# Exploring a nanobody interface with an EAL domain protein

The target is an EAL domain-containing protein from Paeniclostridium sordellii.

Target sequence: MIMRKESIKCLNILYQPKVNLKNKKITSLEALSRFKDEKGTLLNTEEVINLAKSVEEKRQLTTSVLNIVIKDLSKMELELDKLILISVNITSIEIECDDFEVWINKIFSNGNLKYIPYIEFELSEKNKIENSLNMKRKIKFLKNKGFKVSFDDVGSGFNKVDIIDKYNMDLIKMDKSLIKDIKNNKKLIDMICKTAKEKGFEVVAEGIEDMETYMILKNLNCELGQGFYFHKPNSFQNILKLLA

Starting nanobody, numbered sequentially rather than by an antibody scheme: EVQLVESGGGVVQPGGSLRLSCAASGFTVSTNRMYWYRQAAGIERELIAYITTEGGTVYVDSVKGRFTISRDNSENTMYLQMNSLRAEDTGLYYCARLPPFTYSRGNYDDYYPHWGQGTLVTVSS

Computed backbone of the complex, before any changes:
Amino acid sequence: MIMRKESIKCLNILYQPKVNLKNKKITSLEALSRFKDEKGTLLNTEEVINLAKSVEEKRQLTTSVLNIVIKDLSKMELELDKLILISVNITSIEIECDDFEVWINKIFSNGNLKYIPYIEFELSEKNKIENSLNMKRKIKFLKNKGFKVSFDDVGSGFNKVDIIDKYNMDLIKMDKSLIKDIKNNKKLIDMICKTAKEKGFEVVAEGIEDMETYMILKNLNCELGQGFYFHKPNSFQNILKLLA
Amino acid sequence: EVQLVESGGGVVQPGGSLRLSCAASGFTVSTNRMYWYRQAAGIERELIAYITTEGGTVYVDSVKGRFTISRDNSENTMYLQMNSLRAEDTGLYYCARLPPFTYSRGNYDDYYPHWGQGTLVTVSS
């Protein structure tokens, strides 16, 4: 199948910064997978990910991403004498499998333990959670080891924020549709961000593509943002220059 | 001012035990991630154990089952109980504090550990 070791060697990572909206300073990164074939041609990312159907195939991809991210954190530490939080996308079926803890402990053992505080696992709302009690236990395991855990594509409304309390997430990313129609969503966005502050978790506004959207968010209680207005996904080398 | 002072090192026979202390000032141990590192001669410091703000404890394979990290919030002190000591456990032991991450802070001191001075442990026959 396509998820062979040789496919993993063609994996490249780009990083997209998240910024503090008050001062535009970079505060964390998102790792974004890019895939190339044997000729070096860029493949469609969604198509490659969709070919990984089994838990083992999905874990091969996630393991490859984590190994690259750990290596890049090591290089950043050497070159800049500092480290930054990097989020890595993961699916619910990878987490819910019985041997999840064994798999994570294998990747993050011995010399790799020091990087745990700089890893955030980002779970998409699109992923179906089959057993909420099992997921709670798995997330507690991650947080007890020192990982950050976030939930992506959280939709509108207060009832969706309550899902974050259910799993004790560290951060949520607001759905792009709220930000795209920001003029009609200002009160809702402000209320979500105030609620998050009261409950002790963070919110990122994503999909910020222009100055008008940024200025509106800056005047609300939203503290973090991501989008092409600030930074597109960048190579690791360019990230080092931005952080220097 | 952040300070970390290690104590409790000494000379011990193989199979023996020591208890290391890390007295902290300028911050609260229970709200920070606290680490034990060791450095053998000619080798870089290696992480050996830590305790998270959630109360989780994590150990490298070489010390798991023999070492126990703990903290005493009333004394603002972290401990490392070392049992069944081996010659390869010889080295300078450091405690370290990693400041709590916040998503809104800039890039300066958020990701840089604060170190103690170290305490020497020698395991020899």
């Amino acid at each position: 199948m396509i998820m062979r070791k040789e496919s993993i060697k063609c994996l490249n990572i780009l990083y997209q910064p998240k910024v503090n909206l008050k001062n535009k300073k970079i505060t964390s990164l998102e790792a974004l997978s890019r895939f190339k074939d044997e000729k070096g041609t860029l493949l469609n990312t969604e198509e490659v990910i969709n070919l990984a159907k089994s838990v083992e195939e999905k874990r091969q991809l996630t393991t490859s991403v984590l190994n690259i991210v750990i290596k890049d954190l090591s290089k950043m530490e050497l070159e800049l004498d500092k480290l930054i939080l990097i989020s890595v996308n993961i699916t619910s079926i990878e987490i819910e499998c019985d041997d999840f803890e064994v798999w994570i402990n294998k990747i993050f053992s011995n010399g790799n333990l020091k990087y745990i505080p700089y890893i955030e696992f980002e779970l998409s709302e699109k992923n179906k959670i089959e057993n909420s009690l099992n997921m709670k236990r798995k997330i507690k395991f991650l947080k007890n080891k020192g990982f950050k855990v976030s939930f992506d594509d959280v939709g509108s409304g207060f009832n969706k924020v309550d899902i974050i309390d259910k799993y004790n997430m560290d951060l949520i990313k607001m759905d792009k549709s709220l930000i795209k129609d920001i003029k009609n969503n200002k009160k809702l966005i402000d209320m979500i961000c105030k609620t998050a502050k009261e409950k002790g978790f963070e919110v990122v506004a994503e999909g910020i593509e222009d100055m008008e959207t940024y200025m509106i968010l800056k005047n609300l209680n939203c503290e973090l943002g991501q989008g092409f207005y600030f930074h597109k996904p960048n190579s690791f080398q360019n990230i080092l220059k931005l952080l220097a | 001012e952040v300070q970390l002072v290690e104590s409790g090192g000494g000379v011990v026979q193989p199979g023996g035990s020591l208890r290391l202390s890390c007295a902290a000032s300028g911050f609260t141990v229970s709200t920070n991630r606290m680490y034990w590192y060791r450095q053998a001669a000619g080798i870089e410091r290696e992480l050996i154990a830590y305790i998270t703000t959630e109360g989780g404890t994590v150990y490298v394979d070489s010390v798991k089952g023999r070492f126990t990290i703990s903290r005493d919030n009333s004394e603002n002190t972290m401990y490392l109980q070392m049992n069944s000591l081996r010659a390869e456990d010889t080295g300078l032991y450091y405690c370290a504090r990693l400041p709590p991450f916040t998503y809104s802070r800039g890039n300066y001191d958020d990701y840089y550990p604060h170190w103690g001075q170290g305490t020497l442990v020698t395991v020899s026959s």

Every structure here, and every gain, loss or tie in binding, is a computational estimate rather than a measurement.

## CDR2 and the target's K143–K145 stretch

The first candidate is Y50L. The binder's Y50 hydrogen-bonds to the backbone of target K145. With leucine there, would the binder hold on more firmly?

Prediction: No, far less firmly. No reliable bound arrangement emerges. Leucine has neither the ring nor the hydroxyl, so tyrosine's shape or its hydrogen bond probably matters.

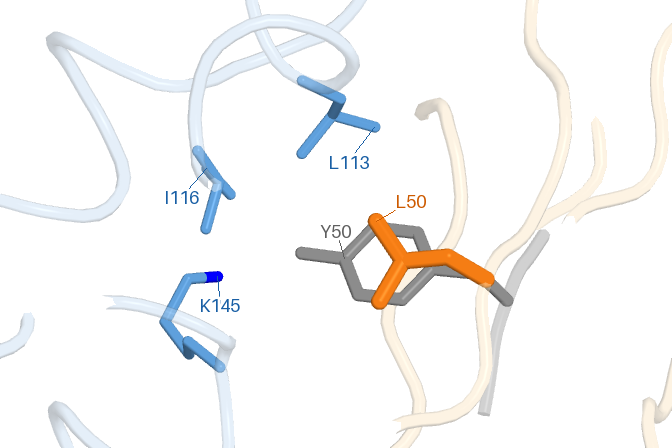
Y50L, with the old side chain in gray, the new one in orange, and target L113, I116 and K145 in blue. Only one of the repeated predictions is pictured each time, with dashes for its possible hydrogen bonds; the text follows the consensus of the predictions, so the two can differ.

Nearby, the binder's E54 rests against target K143. Should E54L be avoided?

Prediction: Yes, expected binding drops sharply. The nanobody can no longer be placed with confidence. An acidic side chain may suit this lysine-bearing surface better than a greasy one.

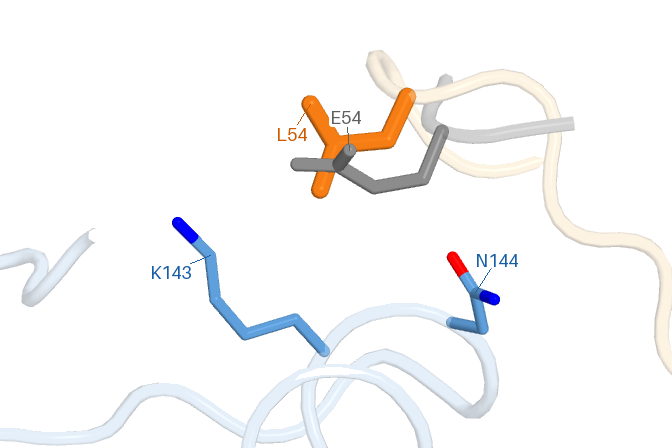
E54L beside target K143 and N144.

## The two ends of CDR3

The binder's Y112 lies against target D81. Would Y112K bind any differently from its parent, the best design so far?

Prediction: Yes, more strongly, and Y112K is carried forward. Lysine keeps the contact and adds a salt bridge to D81, suggesting that it complements the acidic residue better than a bulky tyrosine does.

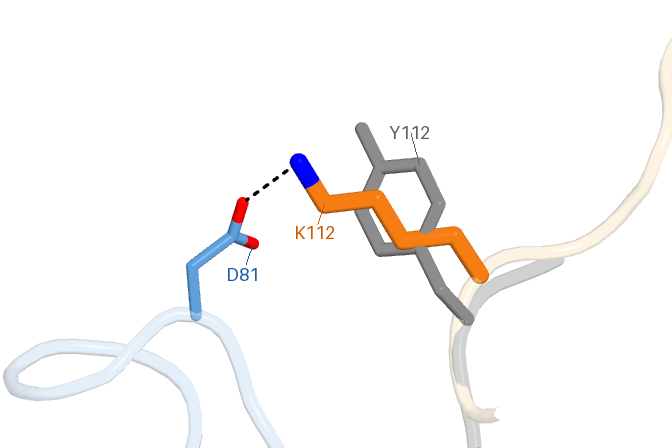
Y112K beside target D81.

At the loop's other end, the binder's L98 sits against target P117. Is L98P affinity-enhancing, affinity-reducing or neutral?

Prediction: Strongly affinity-reducing. Proline only grazes target Y118. Despite some new contacts elsewhere, binder K112 loses its salt bridge and binder Y103 its backbone hydrogen bond to target T27. Proline's constrained backbone may shift the whole loop.

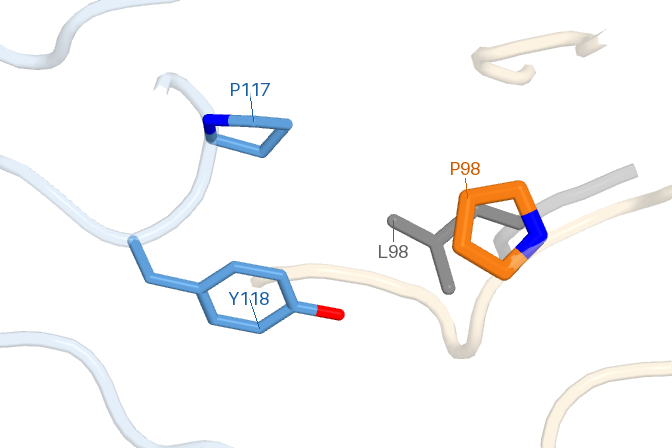
L98P with target P117 and Y118.

## Around CDR2 and the middle of CDR3

G56K adds a long, charged side chain where the binder's glycine just brushes target N144. Which binds more tightly, candidate or parent?

Prediction: The parent, by a wide margin. The candidate finds no convincing fit. Lysine may crowd the turn or be repelled by target K143 and K145.

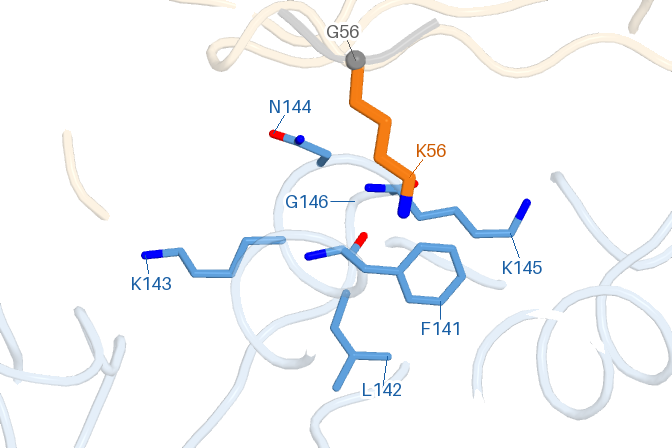
G56K laid onto the parent's pose, beside target residues F141 through G146.

The binder's Y103 nestles among target L85, D170, L171, E202 and L224, hydrogen-bonding to E120 and, through its backbone, to T27. True or false: would Y103R outperform the parent?

Prediction: False, it would underperform. Arginine forms salt bridges with target E120 and E202 and still touches all three leucines, so the contacts alone don't explain the loss. An aromatic ring may simply fill this partly hydrophobic site better.

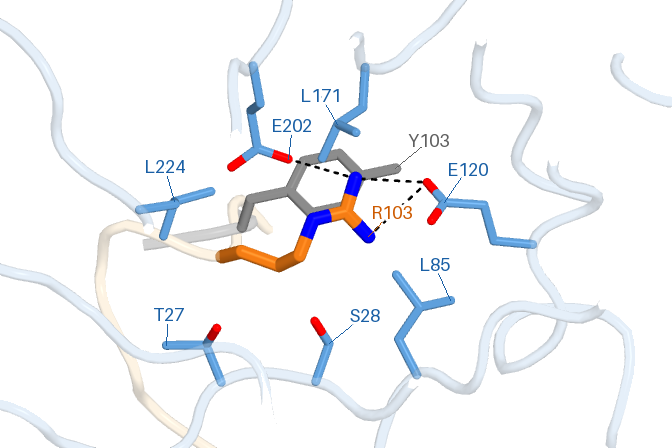
Y103R among target residues including L85, E120, L171, E202 and L224.

Back in CDR2, the binder's V58 leans on target L113 and K145. Would V58W give a firmer hold?

Prediction: No, a much weaker one. The modelled complex becomes uncertain, plausibly because tryptophan is too large for the space that valine occupies.

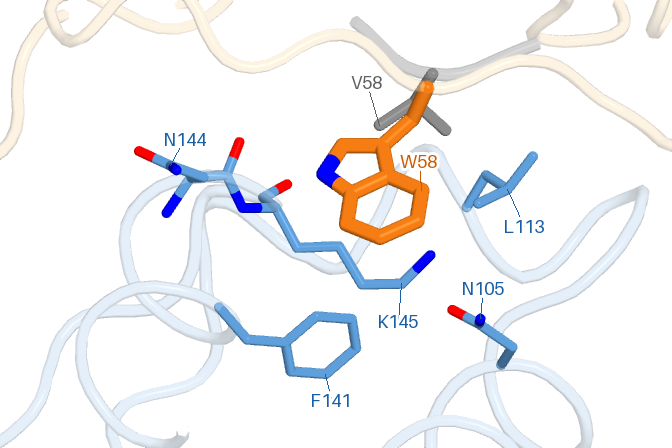
V58W near target L113, F141, N144 and K145.

Y50R replaces the binder tyrosine that hydrogen-bonds to the target's K145 backbone. Should this substitution be avoided?

Prediction: Yes, computed binding falls steeply. There is no trustworthy placement to inspect. Arginine can donate hydrogen bonds, so the position seems to need tyrosine's particular geometry and not just any donor.

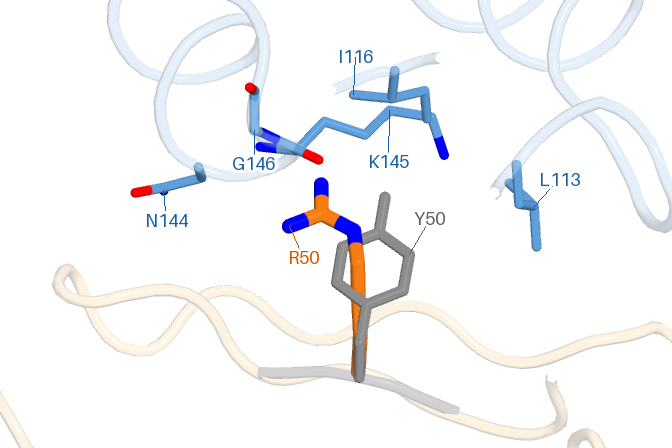
Y50R laid onto the parent's pose, near target L113, I116 and K145.

In CDR3, the binder's G106 makes only glancing contact with target T27. Would G106R change how well the nanobody binds?

Prediction: Yes, it would bind far more weakly. Arginine merely skims target K25, I26 and T27, while binder Y111 picks up contacts with target T27 and I84. Losing glycine may push the loop into a less suitable shape.

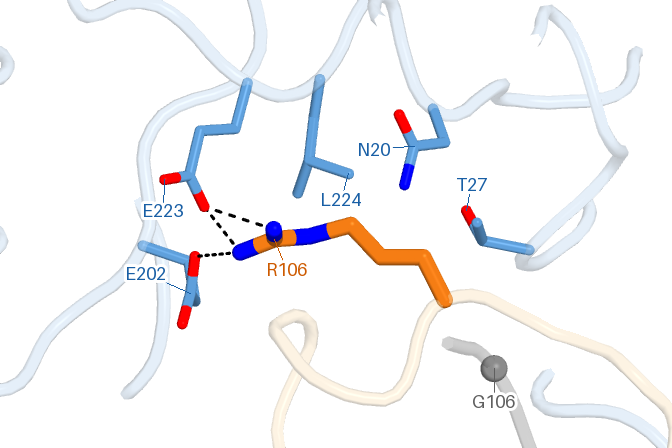
G106R with target N20, T27, E202, E223 and L224.

The binder's T52 hydrogen-bonds to the backbone of target N144. Does T52Y enhance affinity, reduce it or leave it alone?

Prediction: It greatly reduces affinity. No dependable binding mode appears. Tyrosine also has a hydroxyl, but holds it much farther out, probably too far for such a close approach to the target's backbone.

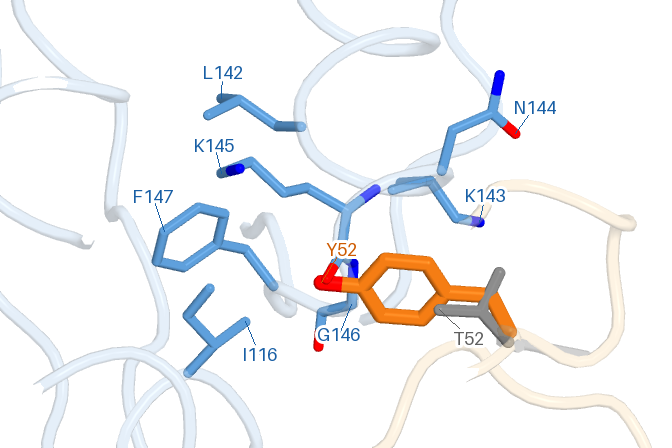
T52Y laid onto the parent's pose, near target I116 and L142 through F147.

S104D changes a binder serine whose backbone hydrogen-bonds to target N20. Which is the tighter binder, this candidate or the parent?

Prediction: The parent, by far. The aspartate lands near target E223, and binder Y103 loses its backbone hydrogen bond to target T27. Repulsion between the two acids is the likely cause.

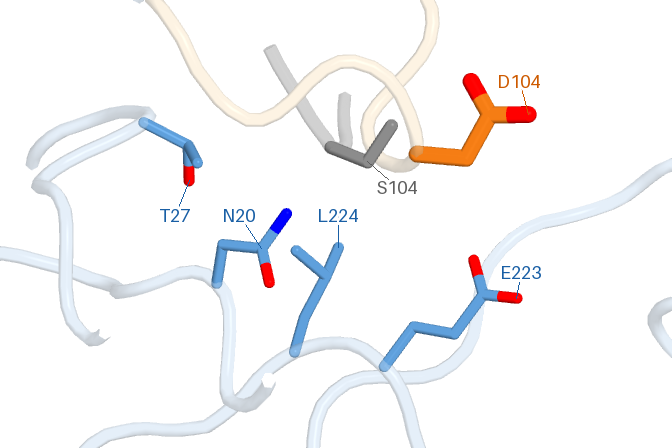
S104D with target N20, T27, E223 and L224.

In the parent, binder Y108 lies against target K82, I84 and L243. True or false: would Y108D bind better?

Prediction: False, the two would roughly tie, and Y108 stays. Aspartate makes no lasting target contact, while binder T52 gains one with target K145. The tyrosine's packing therefore looks dispensable.

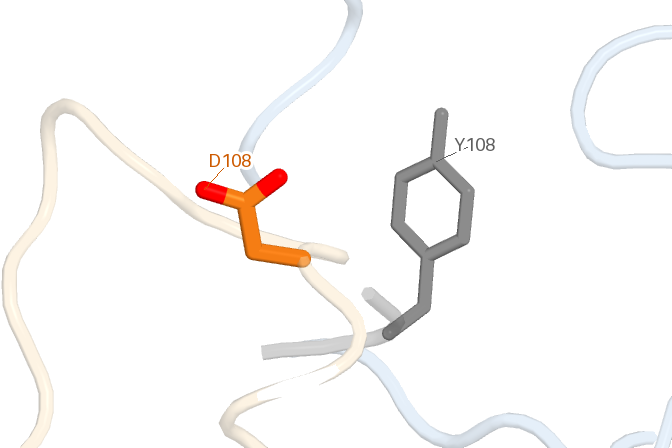
Y108D with the parent laid onto the new pose and no target residue close enough to draw.

Y50W offers a larger aromatic ring in place of the binder tyrosine that bonds to the target's K145 backbone. Would it grip more firmly?

Prediction: No, far less firmly. Tryptophan settles against target L113 and I116, but the hydrogen bond is gone and binder R33 loses contact with target P117. Together with leucine and arginine, this points to a need for tyrosine's combination of size and well-placed hydroxyl.

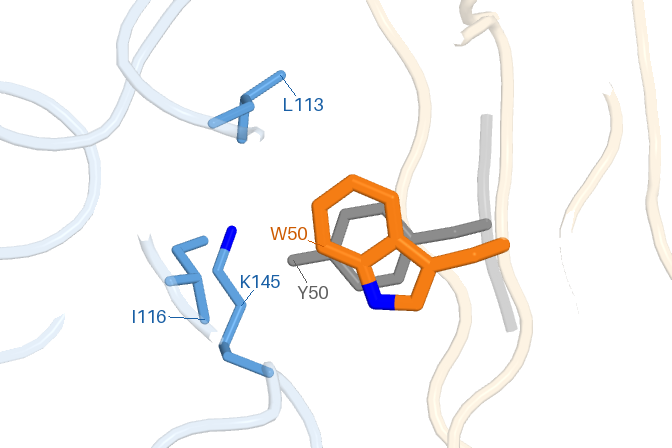
Y50W beside target L113, I116 and K145.

G106K puts lysine at the binder glycine that lightly touches target T27. Is this a substitution to avoid?

Prediction: Yes, expected binding drops, though less than with arginine. Lysine finds no steady partner. Binder Y108 and D109 gain contacts with target K82, but binder Y103 loses those with target T27 and D170. Both substitutions at 106 seem to disturb a loop shape that glycine allows.

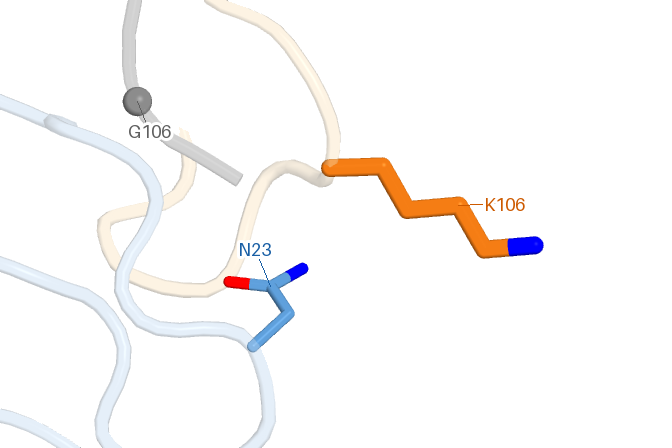
G106K near target N23, with the parent laid onto the new pose.

## The base of CDR3 and neighboring CDR1

The binder's K112 touches target D81 and forms a salt bridge with it. Would K112R bind any differently?

Prediction: No, essentially no differently, so lysine stays. Arginine preserves the salt bridge, and either positive side chain appears to serve.

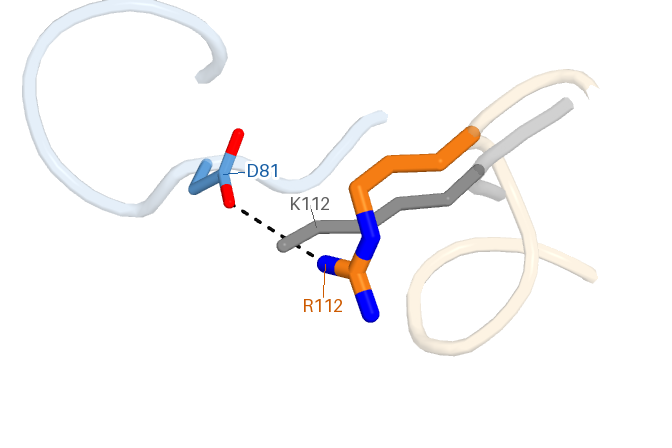
K112R beside target D81.

K112H swaps that same binder lysine, paired with target D81, for a shorter and usually uncharged residue. Is it affinity-enhancing, affinity-reducing or neutral?

Prediction: Neutral, and lysine is again retained. Histidine touches D81 without a salt bridge. The earlier gain may therefore owe as much to removing tyrosine as to adding a charge.

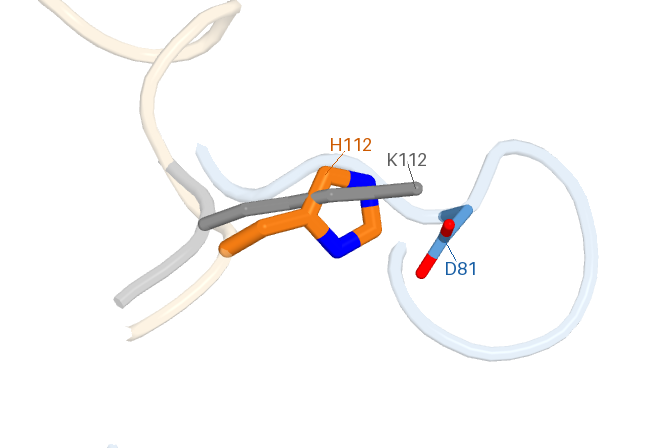
K112H beside target D81.

In CDR1, the binder's R33 rests on target P117, with its positive charge close to target K148. Which binds more tightly, the R33I candidate or the parent?

Prediction: The R33I candidate, which is carried forward. Isoleucine keeps the P117 contact without the charge. Binder T52 also gains packing with target N144 and K145, as does binder D109 with target K82. Relieving the repulsion probably lets the surfaces settle together.

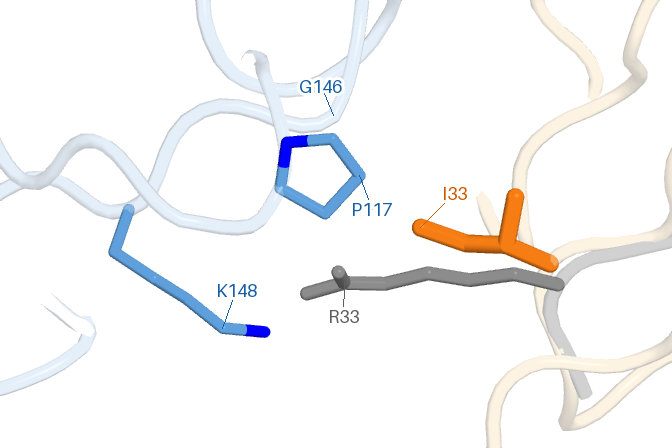
R33I with target P117, G146 and K148.

## The interface as a whole

The best design overall is R33I/Y112K, predicted to bind far better than the starting nanobody and with a confidently modelled interface.

Final sequence: EVQLVESGGGVVQPGGSLRLSCAASGFTVSTNIMYWYRQAAGIERELIAYITTEGGTVYVDSVKGRFTISRDNSENTMYLQMNSLRAEDTGLYYCARLPPFTYSRGNYDDYKPHWGQGTLVTVSS

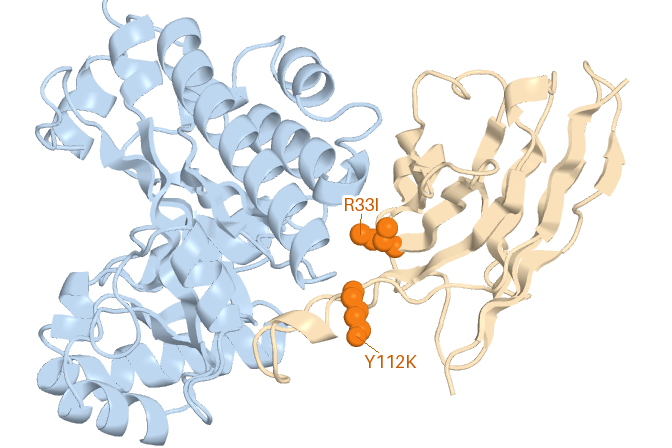
The final complex, with the target in pale blue, the binder in pale orange and the R33I/Y112K side chains as orange spheres.

The predictions favor leaving the binder's CDR2 contacts intact: tyrosine at 50 and a small hydroxyl-bearing residue at 52 to bond with the target's backbone, glutamate at 54, glycine at 56 and a compact hydrophobe at 58. In CDR3, they favor L98 against target P117, glycine at 106, and Y103 with its ring among the target's leucines and its hydroxyl reaching target E120.

Binder position 33 does better with a hydrophobic side chain on target P117 than with a positive charge near target K148. At binder 112, lysine beats tyrosine and arginine or histidine does about as well, although the contact with target D81 is not evident in the final model. Binder 108 tolerates losing its ring.

The changes to avoid, on these predictions, are extra bulk in CDR2, proline at 98, long basic side chains at 103 or 106, and an acid at 104 facing target E223.